User: The target is a YCII-related domain-containing protein from Helicobacter.

Target sequence: MANLFIIEVNYTASLEVIDSIVGEHRAYLAKGYEQGFLLASGPRNPKTGGIIIGRFPSLESVQEFTKNDPYNLKNAATYNIIEFSPVLHNEAINGFCGK

Starting nanobody, numbered sequentially along the chain: QVQLVESGGGLVQAGGSLRLSCAASGFTIRSYNQAWYRQAPGKEREWVAAIQGNSGGTRYADSVKGRFTISRDNAKNTVYLQMNSLKPEDTAVYYCNVPIWESATKQEVYWGQGTQVTVSA

Modelled complex:
Amino acid sequence: MANLFIIEVNYTASLEVIDSIVGEHRAYLAKGYEQGFLLASGPRNPKTGGIIIGRFPSLESVQEFTKNDPYNLKNAATYNIIEFSPVLHNEAINGFCGK
Amino acid sequence: QVQLVESGGGLVQAGGSLRLSCAASGFTIRSYNQAWYRQAPGKEREWVAAIQGNSGGTRYADSVKGRFTISRDNAKNTVYLQMNSLKPEDTAVYYCNVPIWESATKQEVYWGQGTQVTVSA
């Protein structure tokens, strides 16, 4: 069973700046969904950042993925990465978790 | 320790030019992205320009495209912002920043103290 990664996106710029970038950010994430890396993503509540959940070959590959995120390219956010083993999960995502 | 020190701000008439410097220590600028932000009185801090670490690729806010140029001198570990055709609307405190991975899982952002740019009509 492969591990999953949670990418915490922490905004370091105003919401006005974030809103000006969010379209490009979502277009970048769409590529990750198309390639099968990403499970789910969205803004937090309260809107201090976002969460991206996916599967990646390694911690280094997560860092590489964040390098081309438009939020990262404009230094508008920082990232915190949490890796976990999905020993329990909904059967709807069995294929994503490698069951 | 990571430090960023901005300099080169000042008073200039509209249409003039200034070159800002962001001297970095505690890290190698070539390895990380750097950006310039600015904050006018009573406004939120806004992004101006960025330079990508390894590639050296540059990006600009629409309001400064064609007038401002971000660059770097890796030997001096310094990032620059060349500001041409300055307008009163460019009046602000200018900051540089850098996001750095403090560990394999946690990224932190560092800011300089800022340098004041004032453009008179």

Reply: All structures and outcomes here are computed predictions, with no experimental check behind them.

User: What does Asn33Met + Ala35Leu + Gln52His + Pro99Gln do to the starting nanobody?

Reply: It is predicted to destabilize the complex greatly, so the starting design remains the incumbent. There, Asn33 in CDR1 hydrogen bonds to the target's Asn72 backbone and to Asn75. The binder's Ala35 and Pro99 also rest against that Asn75, while Gln52 in CDR2 touches target Leu73. The mutant has no reliable placement on the target. Three edits surround one asparagine and may disrupt its fit, but none can be blamed individually.

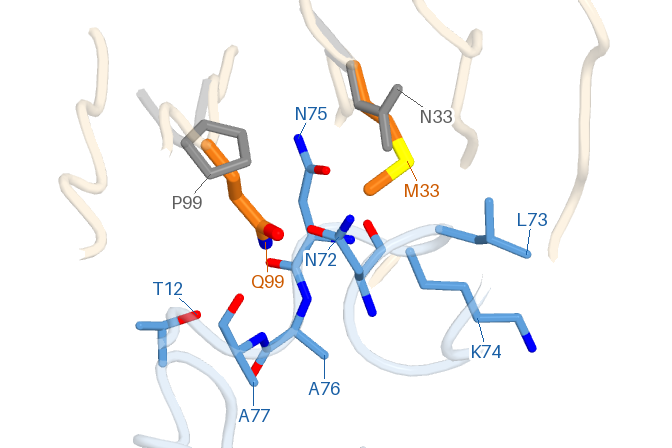
Asn33Met and Pro99Gln are overlaid on the earlier pose near target Asn72 and Asn75, with old side chains gray, new ones orange and target residues blue. Only one of the repeated predictions is pictured each time, with dashes for its possible hydrogen bonds; a bond that most other predictions lack is treated as absent in the text.

User: What about Asn97Asp + Glu108Thr?

Reply: Predicted binding is sharply reduced, with no dependable pose. In the incumbent's CDR3, Asn97 hydrogen bonds to target Asn75, whereas Glu108 only grazes target Thr78. Aspartate has asparagine's shape, but its charged side chain cannot donate a hydrogen bond. That makes position 97 the likelier cause, though the pair does not prove it.

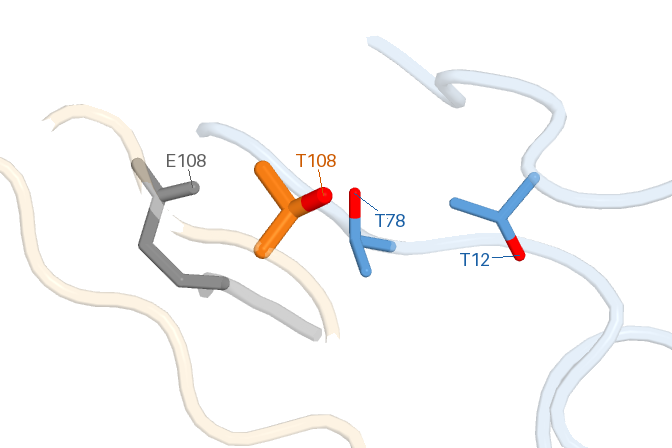
Glu108Thr is overlaid on the earlier pose beside target Thr12 and Thr78.

User: How does Ala104Lys + Lys106Thr fare?

Reply: This mutant is predicted to stabilize the complex and becomes the incumbent. Both edits lie in CDR3. Lys104 retains alanine's packing against target Leu59 and its backbone hydrogen bond to target Gln63, and adds a salt bridge to target Glu60. At 106, lysine only brushed the target's Tyr79 and Asn80, while threonine hydrogen bonds to Asn80. Either new polar contact could contribute.

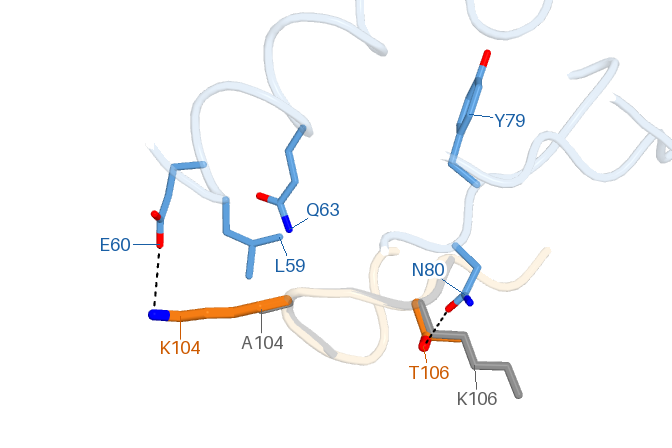
Ala104Lys and Lys106Thr are shown with target Leu59, Glu60, Gln63, Tyr79 and Asn80.

User: What happens with Asn33Asp?

Reply: Predicted binding falls steeply, and the nanobody no longer docks convincingly. The incumbent's Asn33 hydrogen bonds to the backbone of target Asn72, probably by donating to a carbonyl oxygen. Aspartate would face that oxygen with a negative charge and no hydrogen to offer. Since this lone edit hardly changes size, the amide chemistry appears to be what matters.

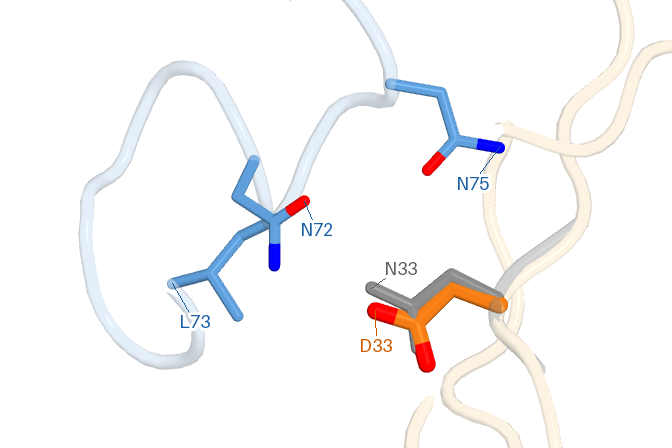
Asn33Asp is overlaid on the earlier pose near target Asn72, Leu73 and Asn75.

User: And Trp101Thr + Glu108Leu?

Reply: The pair is predicted to destabilize the complex severely. The incumbent's Trp101, in CDR3, spreads its rings across the target's Gln63, Tyr79 and Ile81, linking a helix and a strand. Threonine is far too small to cover that surface, and the mutant's pose is uncertain. The binder's Glu108 has little contact to lose, so I suspect the tryptophan edit.

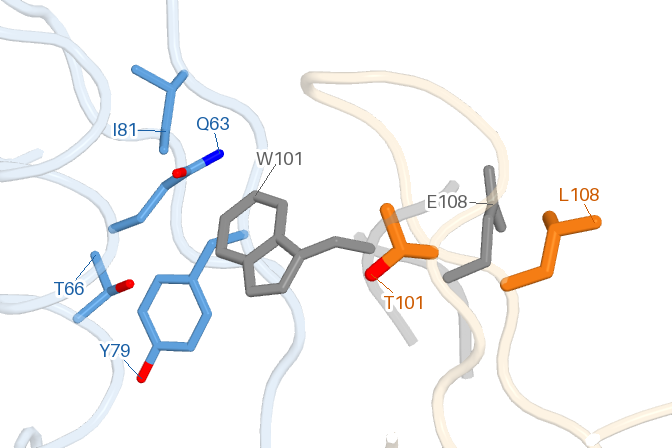
Trp101Thr and Glu108Leu are shown with target Gln63, Thr66, Tyr79 and Ile81.

User: What is the effect of Lys104Tyr?

Reply: Predicted binding is greatly reduced, and no trustworthy pose emerges. Tyrosine cannot reproduce the lysine's salt bridge to target Glu60. That is unlikely to be the whole explanation, because the starting design manages with alanine here. A broad, rigid ring may also fit poorly beside the target's Leu59 and Gln63.

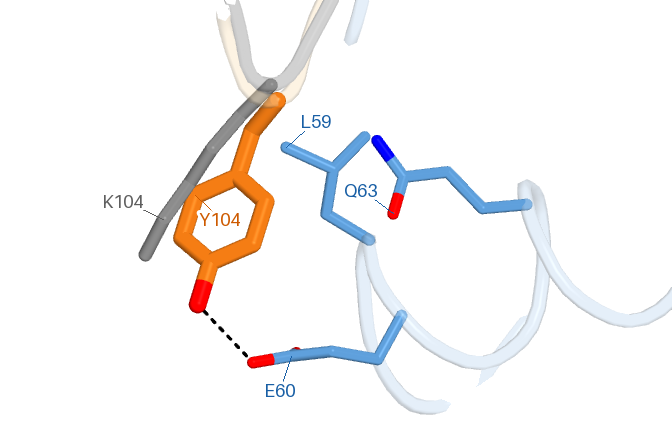
Lys104Tyr is shown with target Leu59, Glu60 and Gln63.

User: How about Trp101Gly + Thr106Gly?

Reply: A large destabilization of the complex is predicted, leaving the binding position unresolved. The edits remove both the rings that cover target Gln63, Tyr79 and Ile81 and the hydroxyl that bonds to target Asn80. Two glycines may also loosen CDR3, making it costlier to hold in shape against the target.

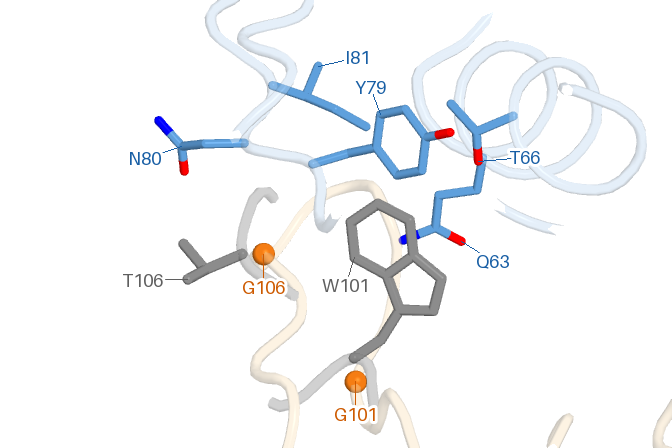
Trp101Gly and Thr106Gly are overlaid on the earlier pose near target Gln63, Tyr79, Asn80 and Ile81.

User: What comes of Pro99Tyr + Trp101Glu?

Reply: Predicted binding is much reduced, with no credible arrangement of the two chains. Tyrosine puts a large ring where the binder's proline meets target Asn75. Glutamate brings a charge to the largely nonpolar patch that tryptophan covers, around target Tyr79 and Ile81. Either crowding or lost packing could account for the result.

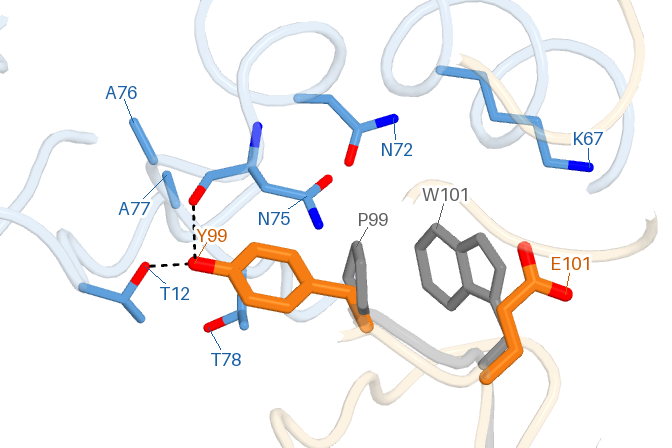
Pro99Tyr and Trp101Glu are shown with target residues including Lys67, Asn72, Asn75 and Thr78.

User: What does Asn33Tyr + Arg59Tyr + Asn97Asp + Ser103Thr give?

Reply: It is predicted to destabilize the complex heavily, and its pose is unreliable. The mutant replaces both binder asparagines that hydrogen bond around target Asn72 and Asn75. It also changes Arg59 in CDR2, which leans on target Leu73, and Ser103 in CDR3, which skims target Gln63. Losing the two amides is a plausible cause, though their effects cannot be separated from the others.

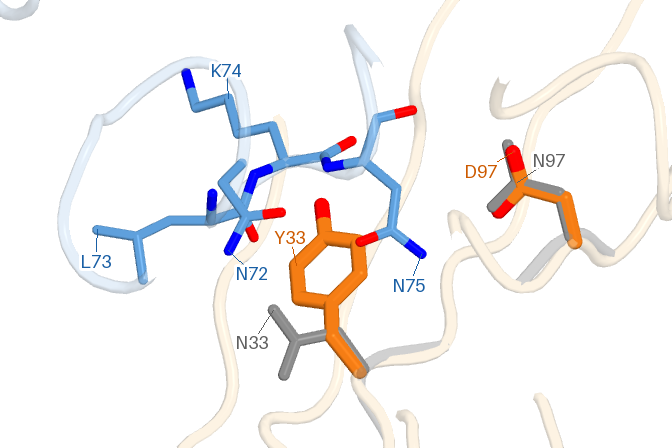
Asn33Tyr and Asn97Asp are overlaid on the earlier pose beside target Asn72 through Asn75.

User: And Asn97Leu + Pro99Phe + Trp101Tyr + Lys104Arg?

Reply: Predicted binding drops a long way, without a well-defined complex. Leucine cannot make the side-chain hydrogen bond that Asn97 forms with target Asn75, and phenylalanine adds bulk beside that same target residue. Tyrosine keeps position 101 aromatic and arginine keeps 104 positive, but this combination cannot show whether those milder swaps are tolerated.

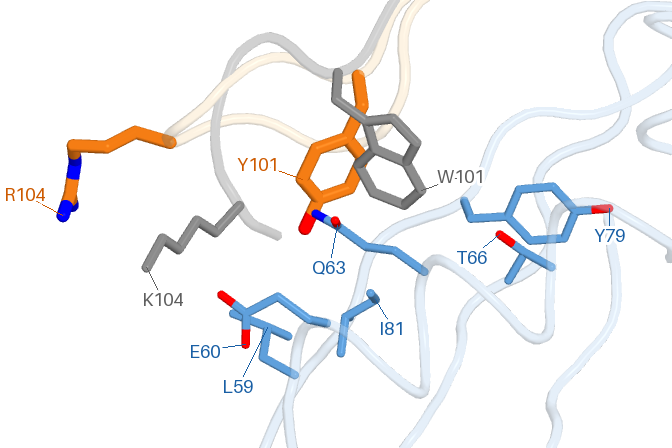
Trp101Tyr and Lys104Arg are overlaid on the earlier pose near target Leu59, Glu60, Gln63, Tyr79 and Ile81.

User: What about Asn97Lys + Lys104Arg + Thr105Tyr + Thr106Ser?

Reply: Predicted binding is reduced, so the incumbent stands. Several contacts do appear: the binder's Lys97 hydrogen bonds to target Thr12 as well as Asn75, and its Gln52 reaches target Asn68. Tyr105 keeps threonine's contacts with target Leu59 and Ile81 and adds a hydrogen bond to target Glu83. Arg104 preserves the lysine's interactions.

However, Ser106 loses the bond to target Asn80, and the framework's Tyr37 and Glu44 stop packing against target Ala13 and Ser14. The longer side chains may shift how the nanobody sits, so extra hydrogen bonds need not mean a better overall fit.

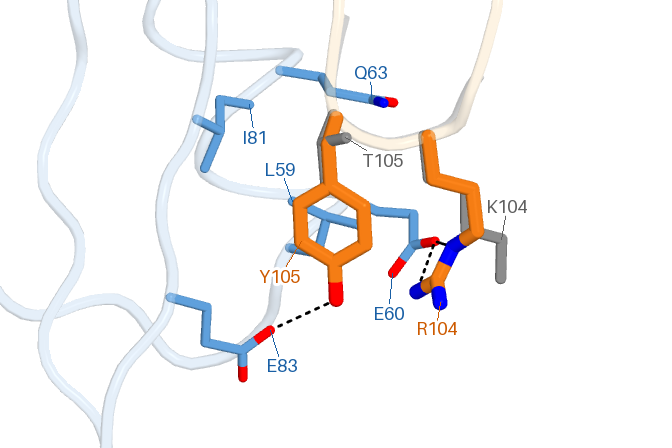
Thr105Tyr and Lys104Arg are shown with target Leu59, Glu60, Gln63, Ile81 and Glu83.

User: How does Thr105Val do?

Reply: The edit is predicted to destabilize the complex, and the pose becomes uncertain. The incumbent's Thr105 nestles against target Leu59 and Ile81 and pairs backbone to backbone with Ile81. Valine is similar in shape and should suit those nonpolar neighbors, so the contacts do not explain the loss. The hydroxyl may help shape the loop or face water.

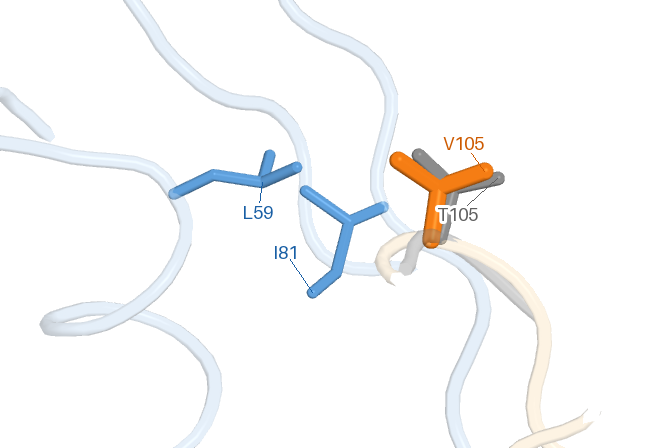
Thr105Val is shown with target Leu59 and Ile81.

User: What does Pro99Leu do?

Reply: Predicted binding is greatly improved, and this mutant takes over as the incumbent. Leucine packs against target Asn75, just as proline did, so no new partner explains the gain. It may fill the space more snugly, and removing proline frees the CDR3 backbone. The earlier glutamine, tyrosine and phenylalanine at 99 all came with other edits, so they cannot distinguish these explanations.

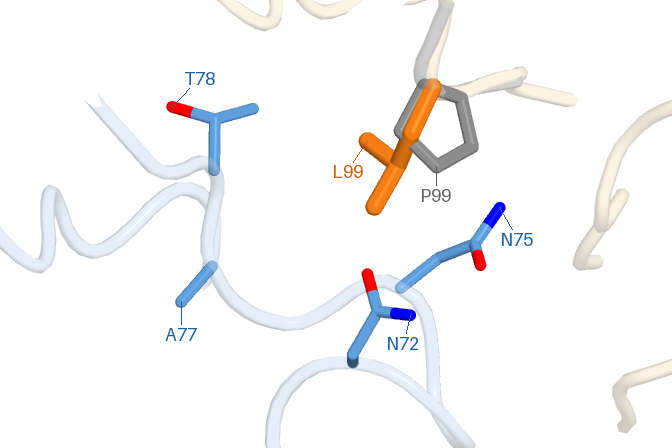
Pro99Leu is shown with target Asn72, Asn75, Ala77 and Thr78.

User: And Asn33Asp + Leu99Val?

Reply: Strong destabilization of the complex is predicted, with no settled pose. Aspartate again removes the binder's amide next to the backbone of target Asn72, while valine shortens the side chain against target Asn75. Asn33Asp was already very damaging alone, so this says little about valine.

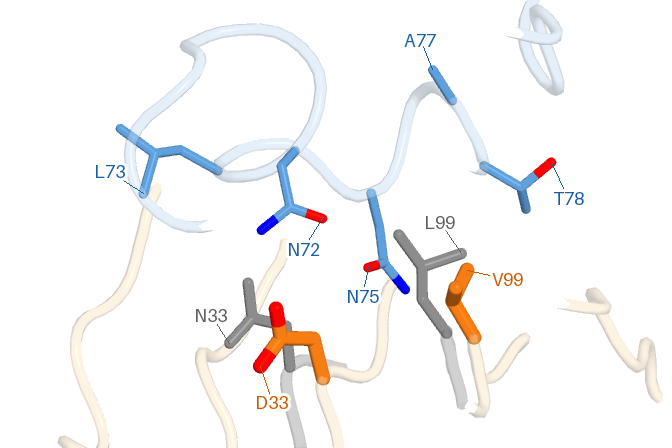
Leu99Val and Asn33Asp are shown with target Asn72, Leu73, Asn75, Ala77 and Thr78.

User: What about Leu99Tyr + Lys104Leu?

Reply: Predicted binding is far weaker, and the placement is doubtful. Tyrosine may be too bulky for leucine's spot against target Asn75. In this incumbent, Lys104 contacts target Leu59 and Gln63 without a clear salt bridge to Glu60, so a lost charge pair is not an obvious explanation. Branched leucine could fit badly there, but neither edit is isolated.

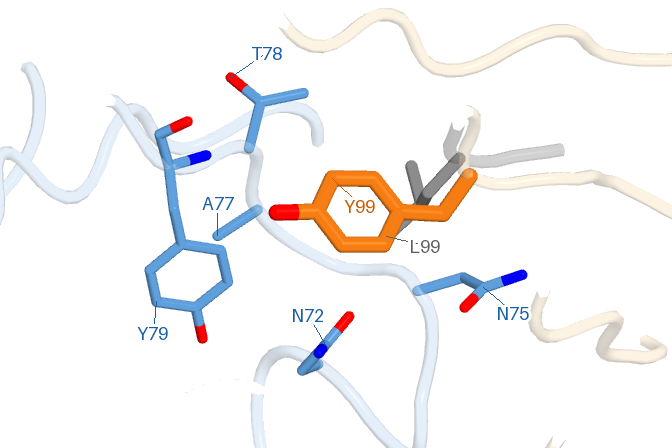
Leu99Tyr is shown with target Asn72, Asn75, Ala77, Thr78 and Tyr79.

User: How does Gln34Ile + Asn54Gly + Ser103Thr + Val109Ser turn out?

Reply: It is predicted to stabilize the complex and becomes the incumbent. Before and after, binder position 34 in CDR1 only grazes target Asn75, 103 only grazes target Gln63, and 54 in CDR2 makes no lasting contact. In CDR3, Ser109 keeps valine's packing against target Thr12 but gives up target Thr78. The unedited Asn97 gains a backbone hydrogen bond to target Asn75. This suggests a subtle settling of the binder, with no single edit earning the credit.

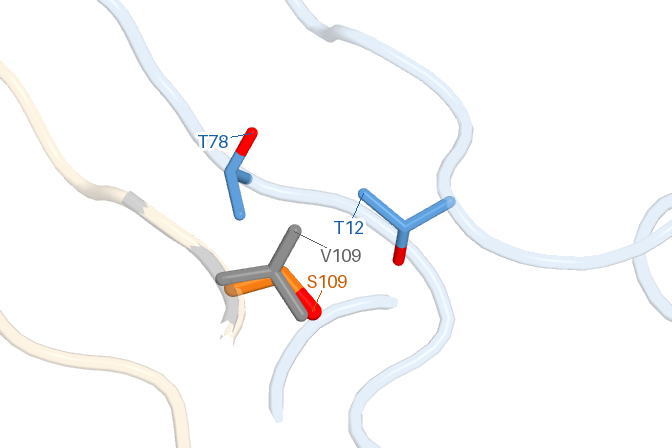
Val109Ser is shown with target Thr12 and Thr78.

User: What is the effect of Glu102Val?

Reply: Predicted binding is essentially unchanged, and the edit is not kept. Neither side chain at this CDR3 position stays in contact with the target, which probably explains the tolerance. The binder's Tyr37 loses its hydrogen bond to the backbone of target Asn75, at no evident cost.

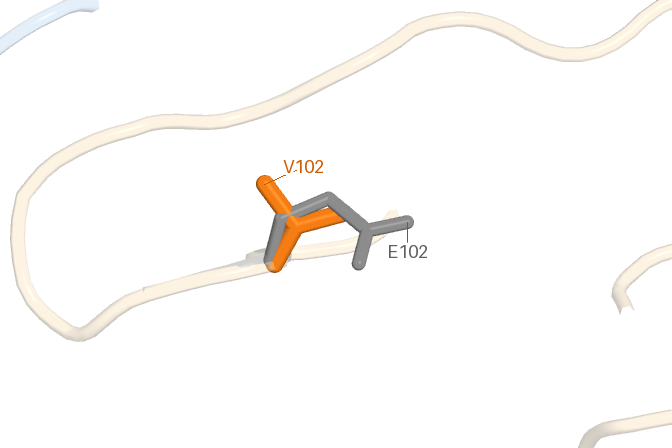
Glu102Val is shown with no target residue near enough to draw.

User: And Thr106Ser?

Reply: Predicted binding stays about level, so the incumbent keeps threonine. Serine loses the hydrogen bond to target Asn80 and only brushes that residue and Tyr79. The bond therefore seems dispensable here, which hints that Lys104 mattered more in the earlier Ala104Lys + Lys106Thr gain.

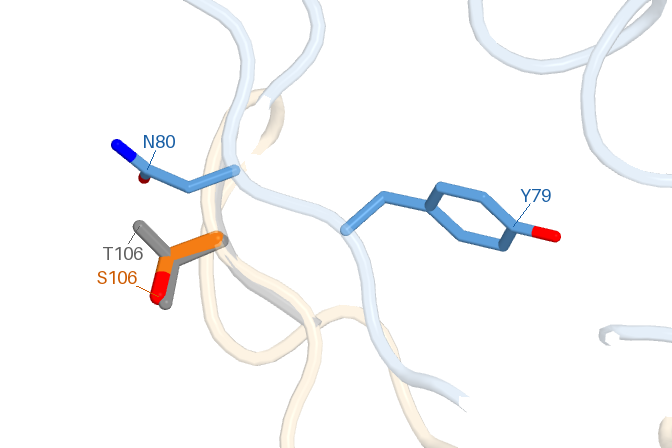
Thr106Ser is shown with target Tyr79 and Asn80.

User: Which design is best overall, and what does this target want from a binder?

Reply: The best carries Gln34Ile + Asn54Gly + Pro99Leu + Ser103Thr + Ala104Lys + Lys106Thr + Val109Ser. Its predicted binding is far better than the starting design's, and its interface is modelled with confidence.

Final sequence: QVQLVESGGGLVQAGGSLRLSCAASGFTIRSYNIAWYRQAPGKEREWVAAIQGGSGGTRYADSVKGRFTISRDNAKNTVYLQMNSLKPEDTAVYYCNVLIWETKTTQESYWGQGTQVTVSA

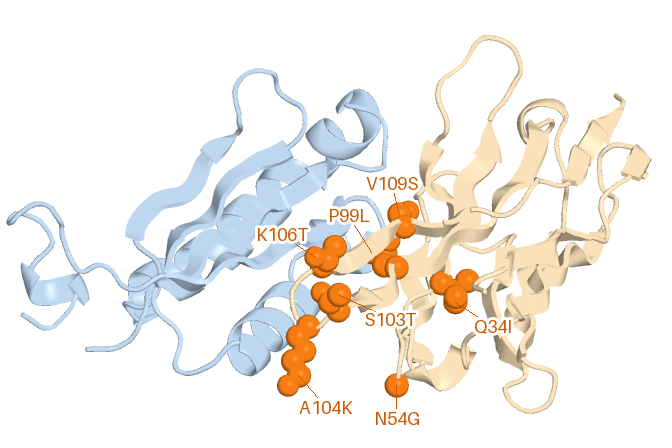
The whole final complex is shown with the target pale blue, the binder pale orange and side chains that differ from the start as orange spheres.

The predictions favor a close fit around target Asn72 to Asn75. The binder's Asn33 and Asn97 supply neutral amides for hydrogen bonding, with firmer evidence for 33, and Leu99 supplies medium-sized nonpolar packing. The binder's Ala35, Tyr37, Trp47, Gln52 and Arg59 surround this patch.

Along the neighboring helix and strand, they favor a large aromatic, Trp101, against target Gln63 and Ile81, and a slender, positive Lys104 near target Leu59 and Glu60. The binder's Thr105 and Gln107 pair their backbones with target Ile81 and Tyr79. Binder positions 102 and 106 have some latitude.

The clearest edits to avoid are aspartate at binder position 33, tyrosine at 104 and valine at 105, each predicted to reduce binding on its own. Replacing Asn97 or Trp101, or placing an aromatic ring at 99, also looks unfavorable, though that evidence comes only from combined edits.